# Side-chain substitutions in a minibinder against a Cro/C1-type regulator

The site on this target, a Cro/C1-type helix-turn-helix transcriptional regulator, mixed aromatic and aliphatic side chains with lysines and acidic residues. A binder therefore had to cover nonpolar surface without stranding the nearby charges. All structures and outcomes below came from computational prediction, and none was measured experimentally.

Target sequence: MQSTTLFDFLYIFYYYKYIKYTKGKGGPKLFTYKPLWKLLLERDMNKQDLRKALGFGPSTIAKMGKGEYVSLEVIDKICTYFGVPVEDVIEHIPDPEENEKTTEE

Starting 90-residue binder: SKERERRILALMLRIMRLFIRYYETGDPEVLEELRSALRELYRVYGSKEVRRITELADSKSSYSSDEIVDLADEFEEESKAYLAKVLAQQ

Predicted complex (target, then binder):
């Protein structure tokens, strides 16, 4: 019980250090779904609403929530549903430090 | 109490996981979960550092990678300090 809790902390502190080291703040991922999440917020939708509207399974939504890649077919369906270009759904992550410095405050 | 300690530790673990997930995804739903968890932790462990982090996490609609790392670093430091205190008491 206590040893399980200590292990969980050691793991999470190690993992946090690892993701900062490997890709600055972005880790190994080359694409982000940040535009999609902002689009959903603007349309007063949540992930459940998106899943229901497009017939996605829970694993597809879970992958996107974790920042994992999905098929281009999934991306196509989202673009078609909202009538938006790919750039409103995914964004390529160059150097995160340079991109993130221009965000609004 | 031991029950309060377990709750604080559980919340701290959850908050660290939420910081990491927000750093990885930028998902506003994750940010709202993070805010809720920080407010809950503040109610049971209202340190000066947790208060500040909670207020900063509530101050903007979104955070850059640099901004969220700054908050997460402060929270990691506070979590390590609390864990060390608990371990010293056995």
């Amino acid at each position: 019980m206590q040893s399980t809790t200590l292990f969980d902390f050691l793991y999470i502190f190690y993992y946090y250090k690892y993701i900062k080291y490997t890709k600055g703040k972005g880790g190994p991922k080359l694409f982000t779904y940040k535009p999609l999440w902002k689009l959903l917020l603007e349309r007063d939708m949540n992930k459940q609403d998106l899943r229901k509207a497009l017939g996605f399974g829970p694993s597809t939504i879970a992958k996107m929530g974790k920042g994992e890649y999905v098929s281009l077919e999934v991306i196509d369906k989202i673009c078609t549903y909202f009538g938006v270009p790919v750039e409103d759904v995914i964004e390529h992550i160059p150097d995160p430090e340079e991109n993130e410095k221009t965000t609004e405050e | 109490s031991k029950e309060r300690e377990r709750r604080i530790l559980a919340l701290m673990l959850r908050i660290m996981r939420l910081f990491i997930r927000y750093y990885e995804t930028g998902d506003p739903e994750v940010l709202e979960e993070l805010r809720s968890a920080l407010r809950e932790l503040y109610r049971v462990y209202g340190s000066k550092e947790v208060r500040r982090i909670t207020e900063l996490a509530d101050s903007k609609s979104s955070y850059s990678s640099d901004e969220i790392v700054d908050l997460a670093d402060e929270f990691e430091e506070e979590s390590k300090a609390y864990l060390a205190k608990v371990l010293a008491q056995q």

Initially, binder helices 1 and 4 lay against the target's N-terminal helix, from Thr5 to Lys20. Each round altered the binder and was compared with the parent sequence, the best design up to that point.

## Round 1

Y23W and V69Q replaced binder Tyr23, which rested on target Ile19, and Val69, which packed against target Lys20. Predicted binding was essentially unchanged, and the parent sequence stayed. The pose shifted and Trp23 reached target Tyr16, Ile19, Lys20 and Lys23, while Gln69 kept the valine's contacts. The broader coverage brought no evident benefit.

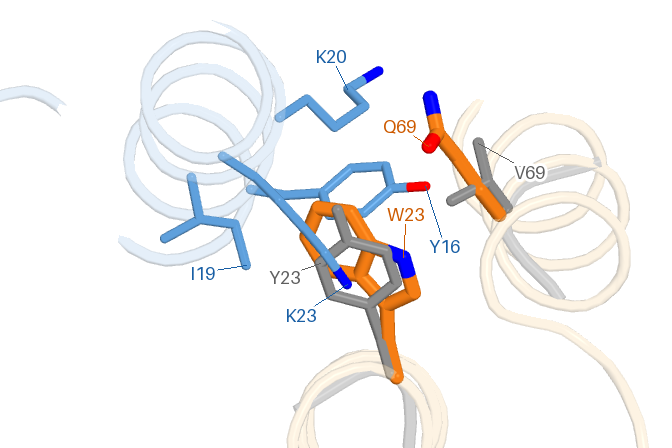
Y23W and V69Q near target Tyr16, Ile19, Lys20 and Lys23, with the old binder overlaid on the new pose (old side chains gray, new orange, target blue). These views use one predicted model apiece and draw its polar contacts as dashes; a bond that most other predictions lack is treated as absent in the text.

## Round 2

K60E, S64Y and D70V changed two loop residues and one in helix 4, none in steady contact with the target. The variant was expected to be a stronger binder and became the parent sequence. In a shifted pose, Glu60 formed a salt bridge and a hydrogen bond with target Lys47. Tyr64 lay against target Lys47, Gly65 and Lys66, and Val70 against Lys34, Trp37, Lys38 and Leu41. Together they probably helped by engaging a second patch with complementary charge and nonpolar surface.

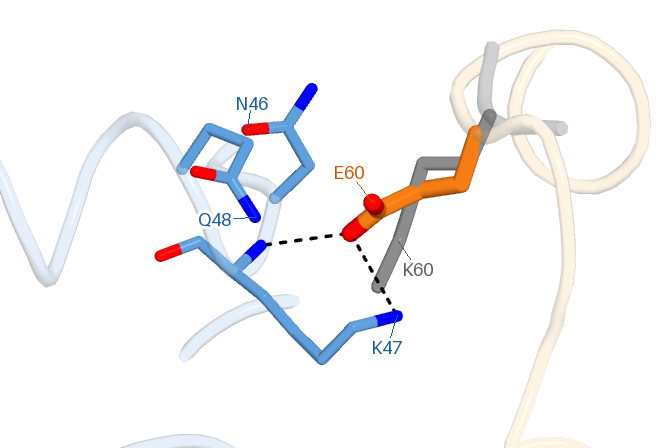
K60E near target Asn46, Lys47 and Gln48, with the old binder overlaid on the new pose.

## Round 3

E76A shortened a helix 4 glutamate that lay against target Phe13 and Tyr16. The predicted effect was neutral, and the substitution was not kept. Ala76 only grazed Phe13, suggesting that the glutamate's packing was dispensable.

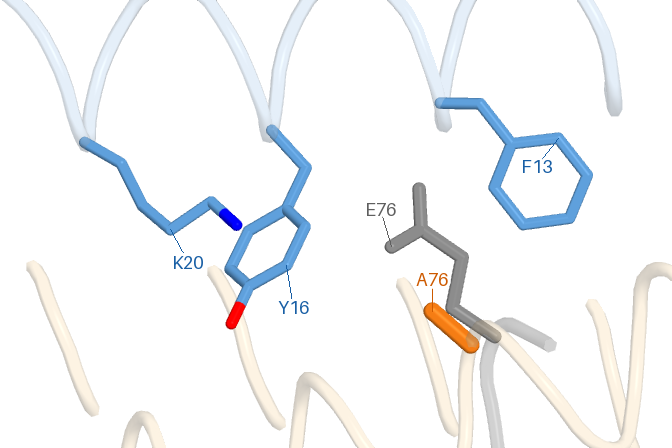
E76A beside target Phe13, Tyr16 and Lys20.

## Round 4

E60M, V69F and Q90A altered the binder's bridge to target Lys47, the valine on target Lys20 and Lys34, and a terminal glutamine brushing target Met1. The combination was predicted to diminish binding and was dropped. Phe69 lost Lys20, Ala90 had no steady partner, and Met60 scarcely reached Lys47. Losing the ion pair was one plausible cause.

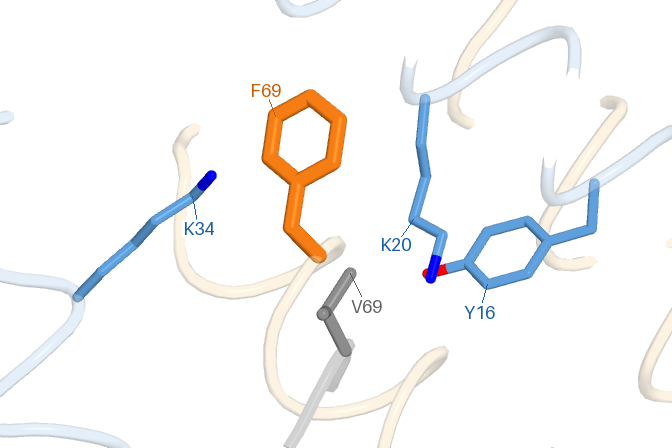
V69F beside target Tyr16, Lys20 and Lys34.

## Round 5

S65D placed an acid in helix 4, where the serine had made no lasting target contact. It was predicted to boost binding greatly and joined the parent sequence. Asp65 formed a salt bridge with target Lys23. As the only substitution, it earned the credit, most likely by supplying that lysine with a countercharge.

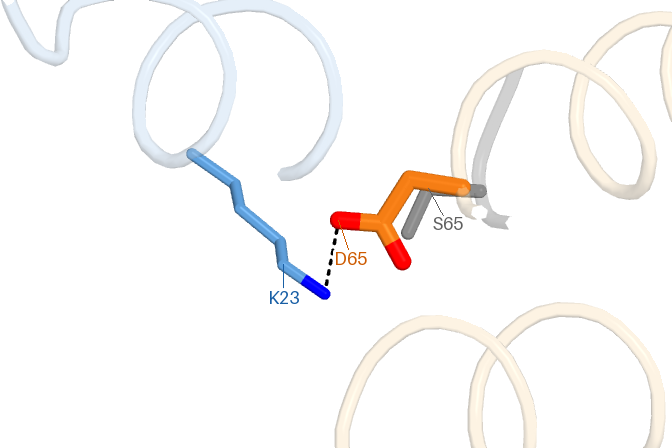
S65D beside target Lys23.

## Round 6

I20V, E24I and R52L were tested together. Binder Ile20 had packed on target Ile12, Tyr15 and Tyr16, and Glu24 had hydrogen-bonded to Tyr15. Arg52, in helix 3, had bound the target's Glu42 backbone and Asp44 carboxylate. The predicted effect was strongly negative, so the parent sequence stood. Val20 preserved the packing, but Ile24 and Leu52 could not reproduce the polar bonds, which may explain the decline.

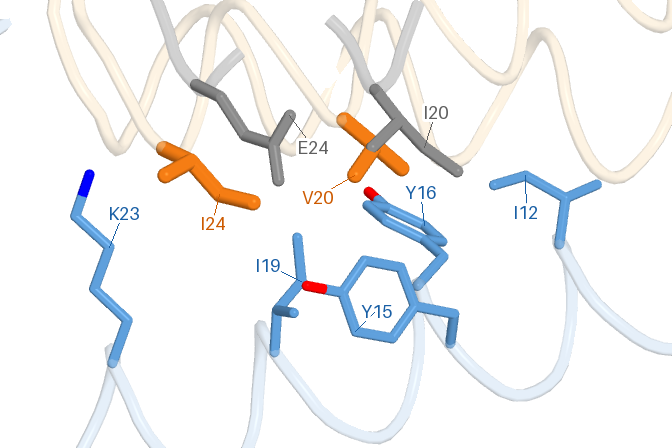
I20V and E24I near target Ile12, Tyr15, Tyr16, Ile19 and Lys23.

## Round 7

S59D and V69A replaced a helix 3 serine hydrogen-bonded to target Asn46 and the valine against target Lys20. This design was expected to be a much weaker binder and was set aside. Both new residues made only glancing contacts, and binder Glu60 and Tyr64 lost part of their hold on target Asn46 and Lys47. Both a disturbed loop and reduced packing may have contributed.

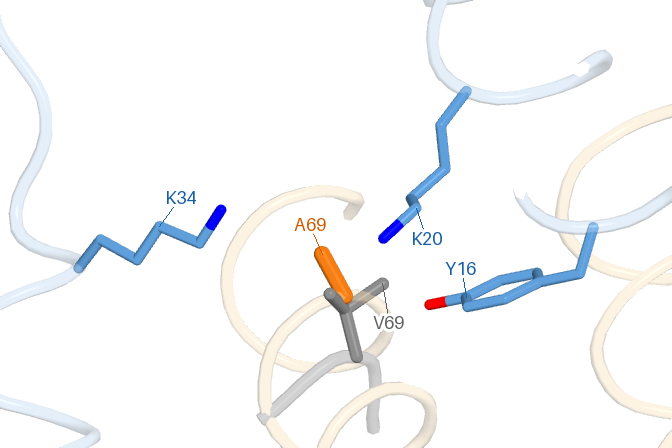
V69A near target Tyr16, Lys20 and Lys34.

## Round 8

I20V and Y64S trimmed the isoleucine on the target's N-terminal helix and the tyrosine on target Lys47 and Gly65. The predicted effect was negative, and neither was retained. Val20 again kept its neighbors, whereas Ser64 hydrogen-bonded to the Gly65 backbone and left Lys47. The new bond apparently could not offset the lost packing, although the substitutions were not separated.

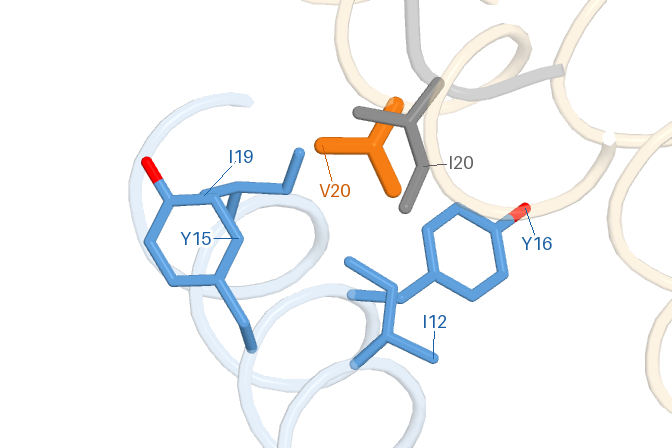
I20V among target Ile12, Tyr15, Tyr16 and Ile19.

## Round 9

E60V and V69A changed the glutamate bound to target Asn46 and Lys47 and the valine on target Lys20. The pair was predicted to diminish binding sharply and was discarded. Val60 had no steady contact, Ala69 barely reached the target, and binder Arg52 lost its bridge to target Asp44. Loosening on both patches was the likely reason.

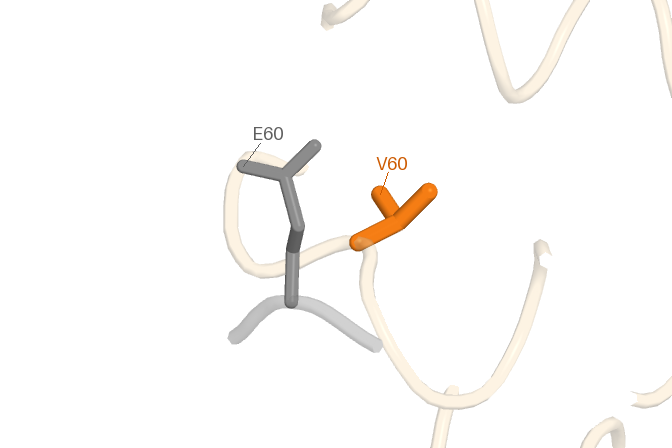
E60V, with the old binder overlaid on the new pose and no target residue close enough to draw.

## Round 10

R52A and E60D shortened the binder residues paired with target Asp44 and Lys47, respectively. A weaker binder was expected, and the parent sequence remained. Ala52 lost the arginine's polar bonds. Asp60 kept the salt bridge but missed Asn46 and the Lys47 backbone, hinting that reach mattered alongside charge.

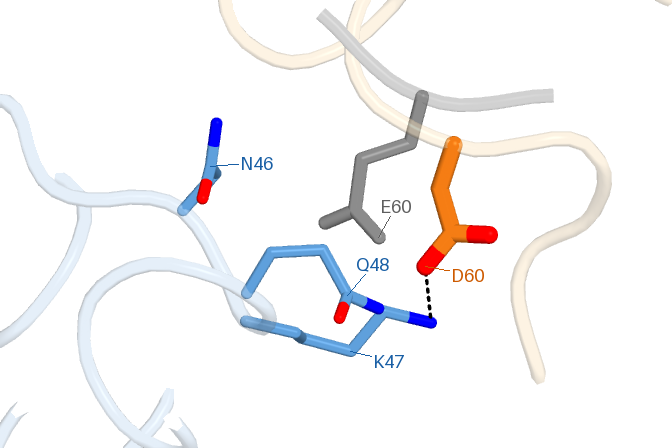
E60D near target Asn46, Lys47 and Gln48.

## Round 11

S59V, D66E and D73S altered binder residues hydrogen-bonded to target Asn46, Thr32 and Tyr16, respectively. Asp73 had also paired with target Lys20. The predicted effect was large and negative, and the set was rejected. Glu66 preserved the aspartate's contacts, but Val59 could only pack on Asn46, and Ser73 hardly touched its partners. The missing polar bonds at 59 and 73 were the likelier causes.

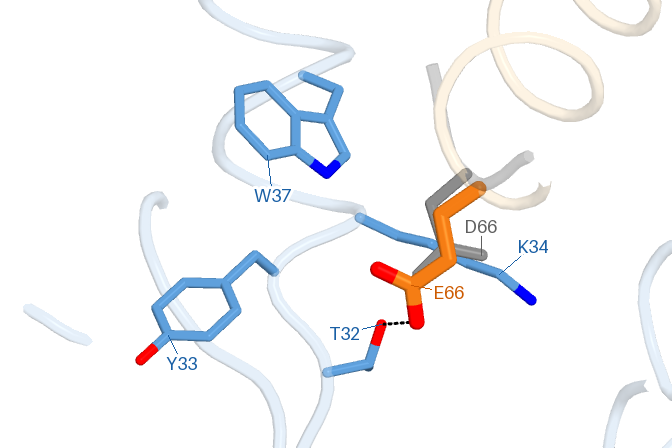
D66E near target Thr32, Tyr33, Lys34 and Trp37.

## Round 12

R52H and D65G replaced the binder's salt-bridge partners for target Asp44 and Lys23. The variant was expected to bind far more weakly and was not adopted. His52 hydrogen-bonded to target Asp44 and the Leu41 backbone, but both bridges disappeared, and Gly65 made no steady contact. Given round 5, removing Asp65 probably accounted for part of the loss.

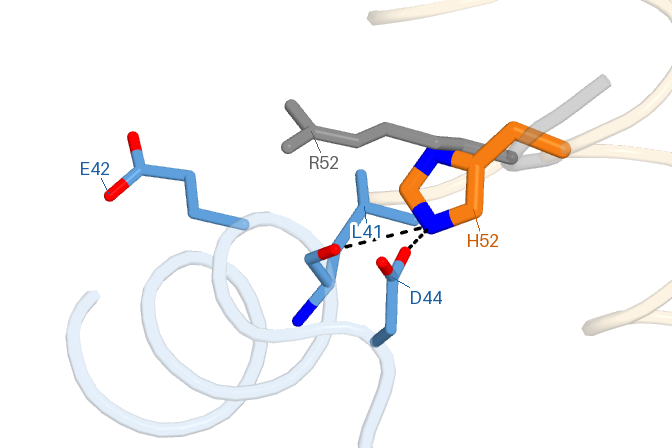
R52H beside target Leu41, Glu42 and Asp44.

## Round 13

L13F, R17H and E24D all fell in helix 1. Binder Leu13 had touched target Asp8, Phe9 and Ile12, Arg17 had touched Ile12, and Glu24 had bonded to Tyr15. Little change in binding was predicted, so the parent sequence stayed. Phe13 added target Thr4, His17 remained on Ile12, and Asp24 lost Tyr15. Either that hydrogen bond was minor or other changes compensated.

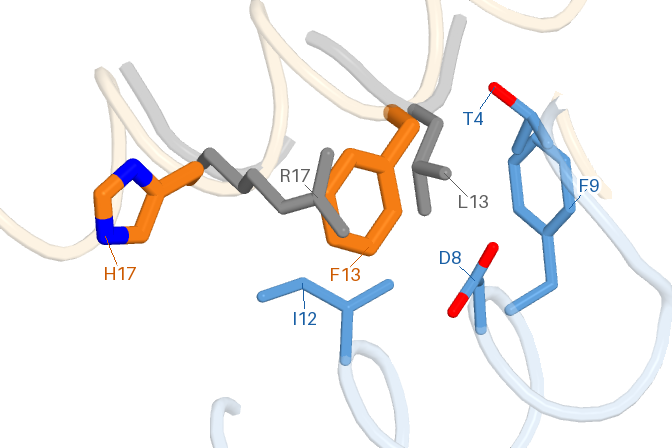
L13F and R17H near target Thr4, Asp8, Phe9 and Ile12.

## Round 14

E74V and E76A removed two helix 4 acids. Glu74 had bridged to target Lys38 and touched Leu41, while Glu76 had lain on target Phe13 and Tyr16. The predicted effect was positive, and both entered the parent sequence. Val74 packed on Leu41 and Ala76 on Phe13. Nonpolar side chains may have suited these hydrophobic neighbors enough to outweigh the lost bridge. The neutral result in round 3 pointed toward E74V, but that substitution was never tested alone.

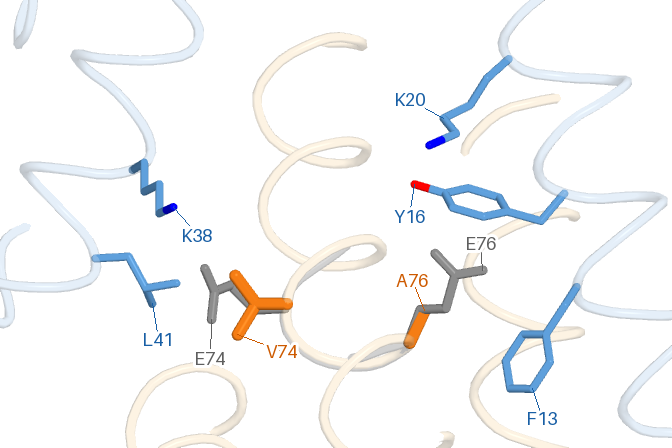
E74V and E76A near target Phe13, Tyr16, Lys20, Lys38 and Leu41.

## Round 15

Y64I exchanged the loop tyrosine on target Lys47 and Gly65 for a branched aliphatic residue. It was predicted to diminish binding substantially and was dropped. Ile64 touched target Gly65 and Lys66 but not Lys47, and binder Ser59 and Glu60 each lost a hydrogen bond. The flat ring had probably supported the lysine's chain and steadied the loop.

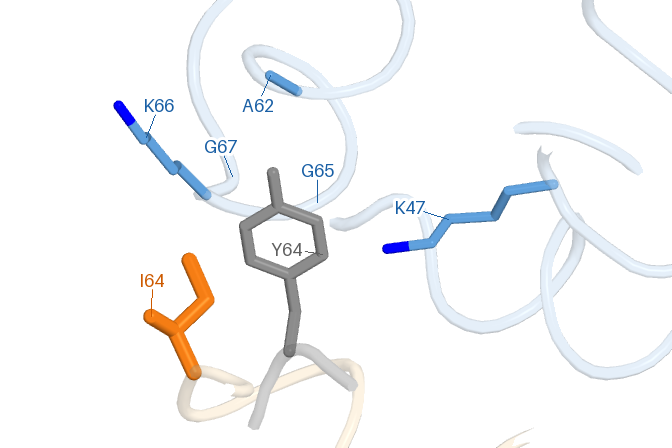
Y64I near target Lys47, Ala62, Gly65, Lys66 and Gly67.

## Round 16

Y64L put leucine in place of the same tyrosine on target Lys47 and Gly65. The result was expected to be a far weaker binder, leaving the parent sequence intact. Leu64 touched only Gly65. Like serine and isoleucine, it missed Lys47, suggesting that tyrosine's shape and reach mattered more than hydrophobicity alone.

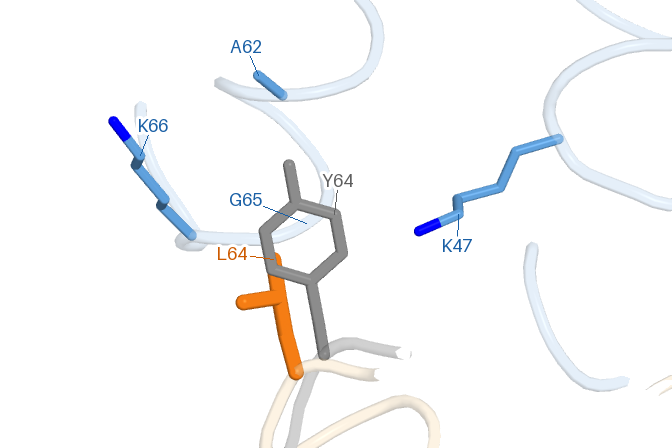
Y64L near target Lys47, Ala62, Gly65 and Lys66.

## Round 17

E24F, V70T and V86Y changed the glutamate bonded to target Tyr15, the valine on target Lys34, Trp37 and Lys38, and a valine grazing target Met1. The predicted effect was markedly negative, and none was carried forward. Phe24 kept only its packing on target Ile19, Thr70 lost Lys34, and Tyr86 had no steady contact. A hydroxyl may have suited the Trp37 patch poorly, but no single cause was isolated.

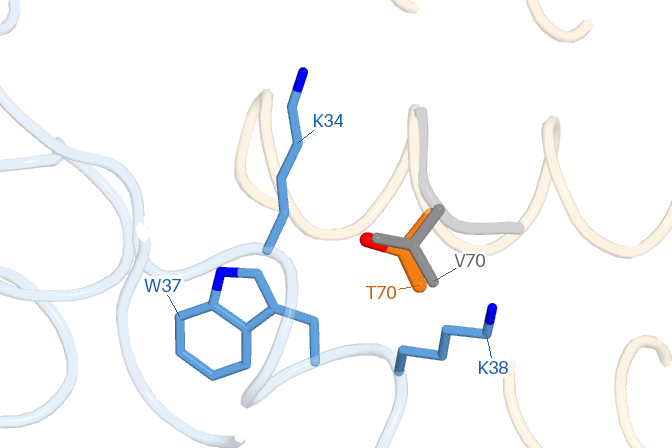
V70T beside target Lys34, Trp37 and Lys38.

## Round 18

Y63I and A76R replaced a loop tyrosine that brushed target Lys47 and the alanine on target Phe13. A steep fall in binding was predicted, and the variant was abandoned. Ile63 made no steady contact. Arg76 packed on target Phe13 and Tyr16 but brought positive charge close to Lys20. Repulsion could have contributed, since glutamate and alanine had both been tolerated there.

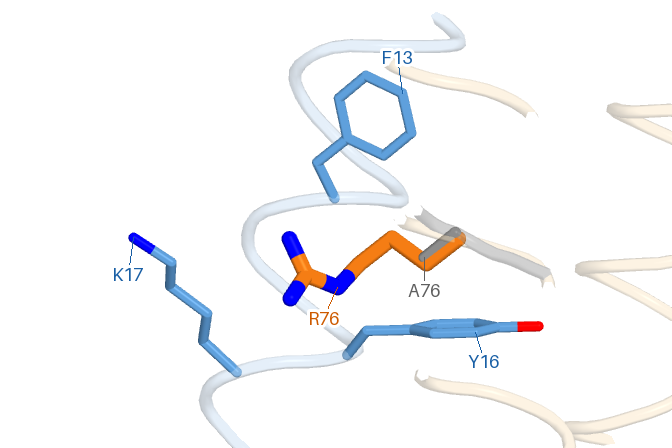
A76R near target Phe13, Tyr16 and Lys17.

## Round 19

E24L and E60K replaced the glutamates bound to target Tyr15 and Lys47. They were predicted to diminish binding severely and were not kept. Leu24 touched only target Ile19, while Lys60 had no steady contact, and bonds from binder Arg52 and Ser59 were lost. Reversing the charge facing Lys47 probably unsettled that patch, though E24L may also have contributed.

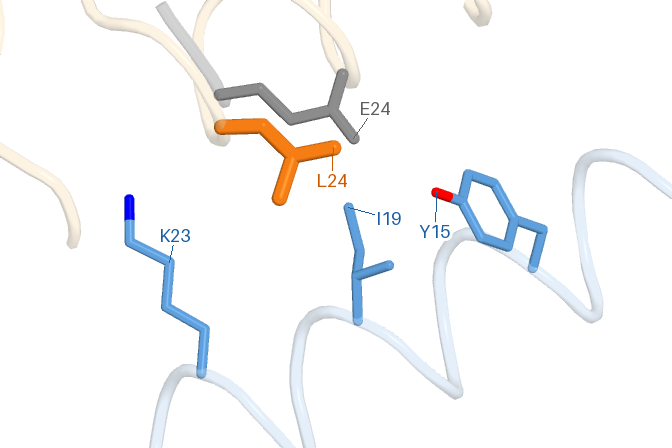
E24L near target Tyr15, Ile19 and Lys23.

## The final design and what the target favored

The best design was that of round 14, carrying K60E, S64Y, S65D, D70V, E74V and E76A. Its interface was modelled with confidence, and it was expected to be a much stronger binder than the starting design.

Final sequence: SKERERRILALMLRIMRLFIRYYETGDPEVLEELRSALRELYRVYGSKEVRRITELADSESSYYDDEIVVLADVFAEESKAYLAKVLAQQ

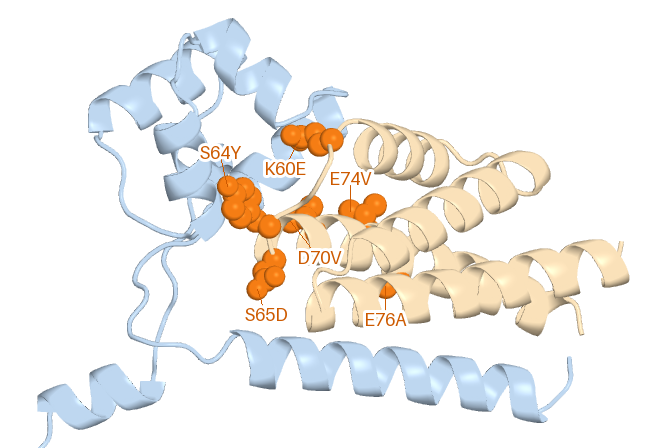
The final complex, with the target pale blue, the binder pale orange and side chains differing from the start as orange spheres.

The predictions favored nonpolar coverage of two patches. Binder Leu9, Met12, Leu13, Met16 and Ile20 covered the target's N-terminal helix around Phe9, Ile12 and Tyr16, although most were never varied. Valines at 69, 70 and 74 covered target Lys20, Lys34, Trp37 and Leu41, and alanine sufficed at 76.

Around these patches, the predictions favored matched polar partners: Asp65 for target Lys23, Glu60 for Lys47, Asp73 for Lys20 and Tyr16, Arg52 for Asp44, and Ser59 for Asn46. Single substitutions gave the clearest support to Asp65 and to tyrosine at 64, lying against target Lys47. Evidence for the others came from combined changes.

The predictions disfavored aliphatic replacements for Tyr64 and, less conclusively, positive charge at 60 or 76, alanine at 69, nonpolar residues at 24, and removal of the acids at 60, 65 and 73. Added bulk in helix 1 brought no predicted gain in the combinations tried.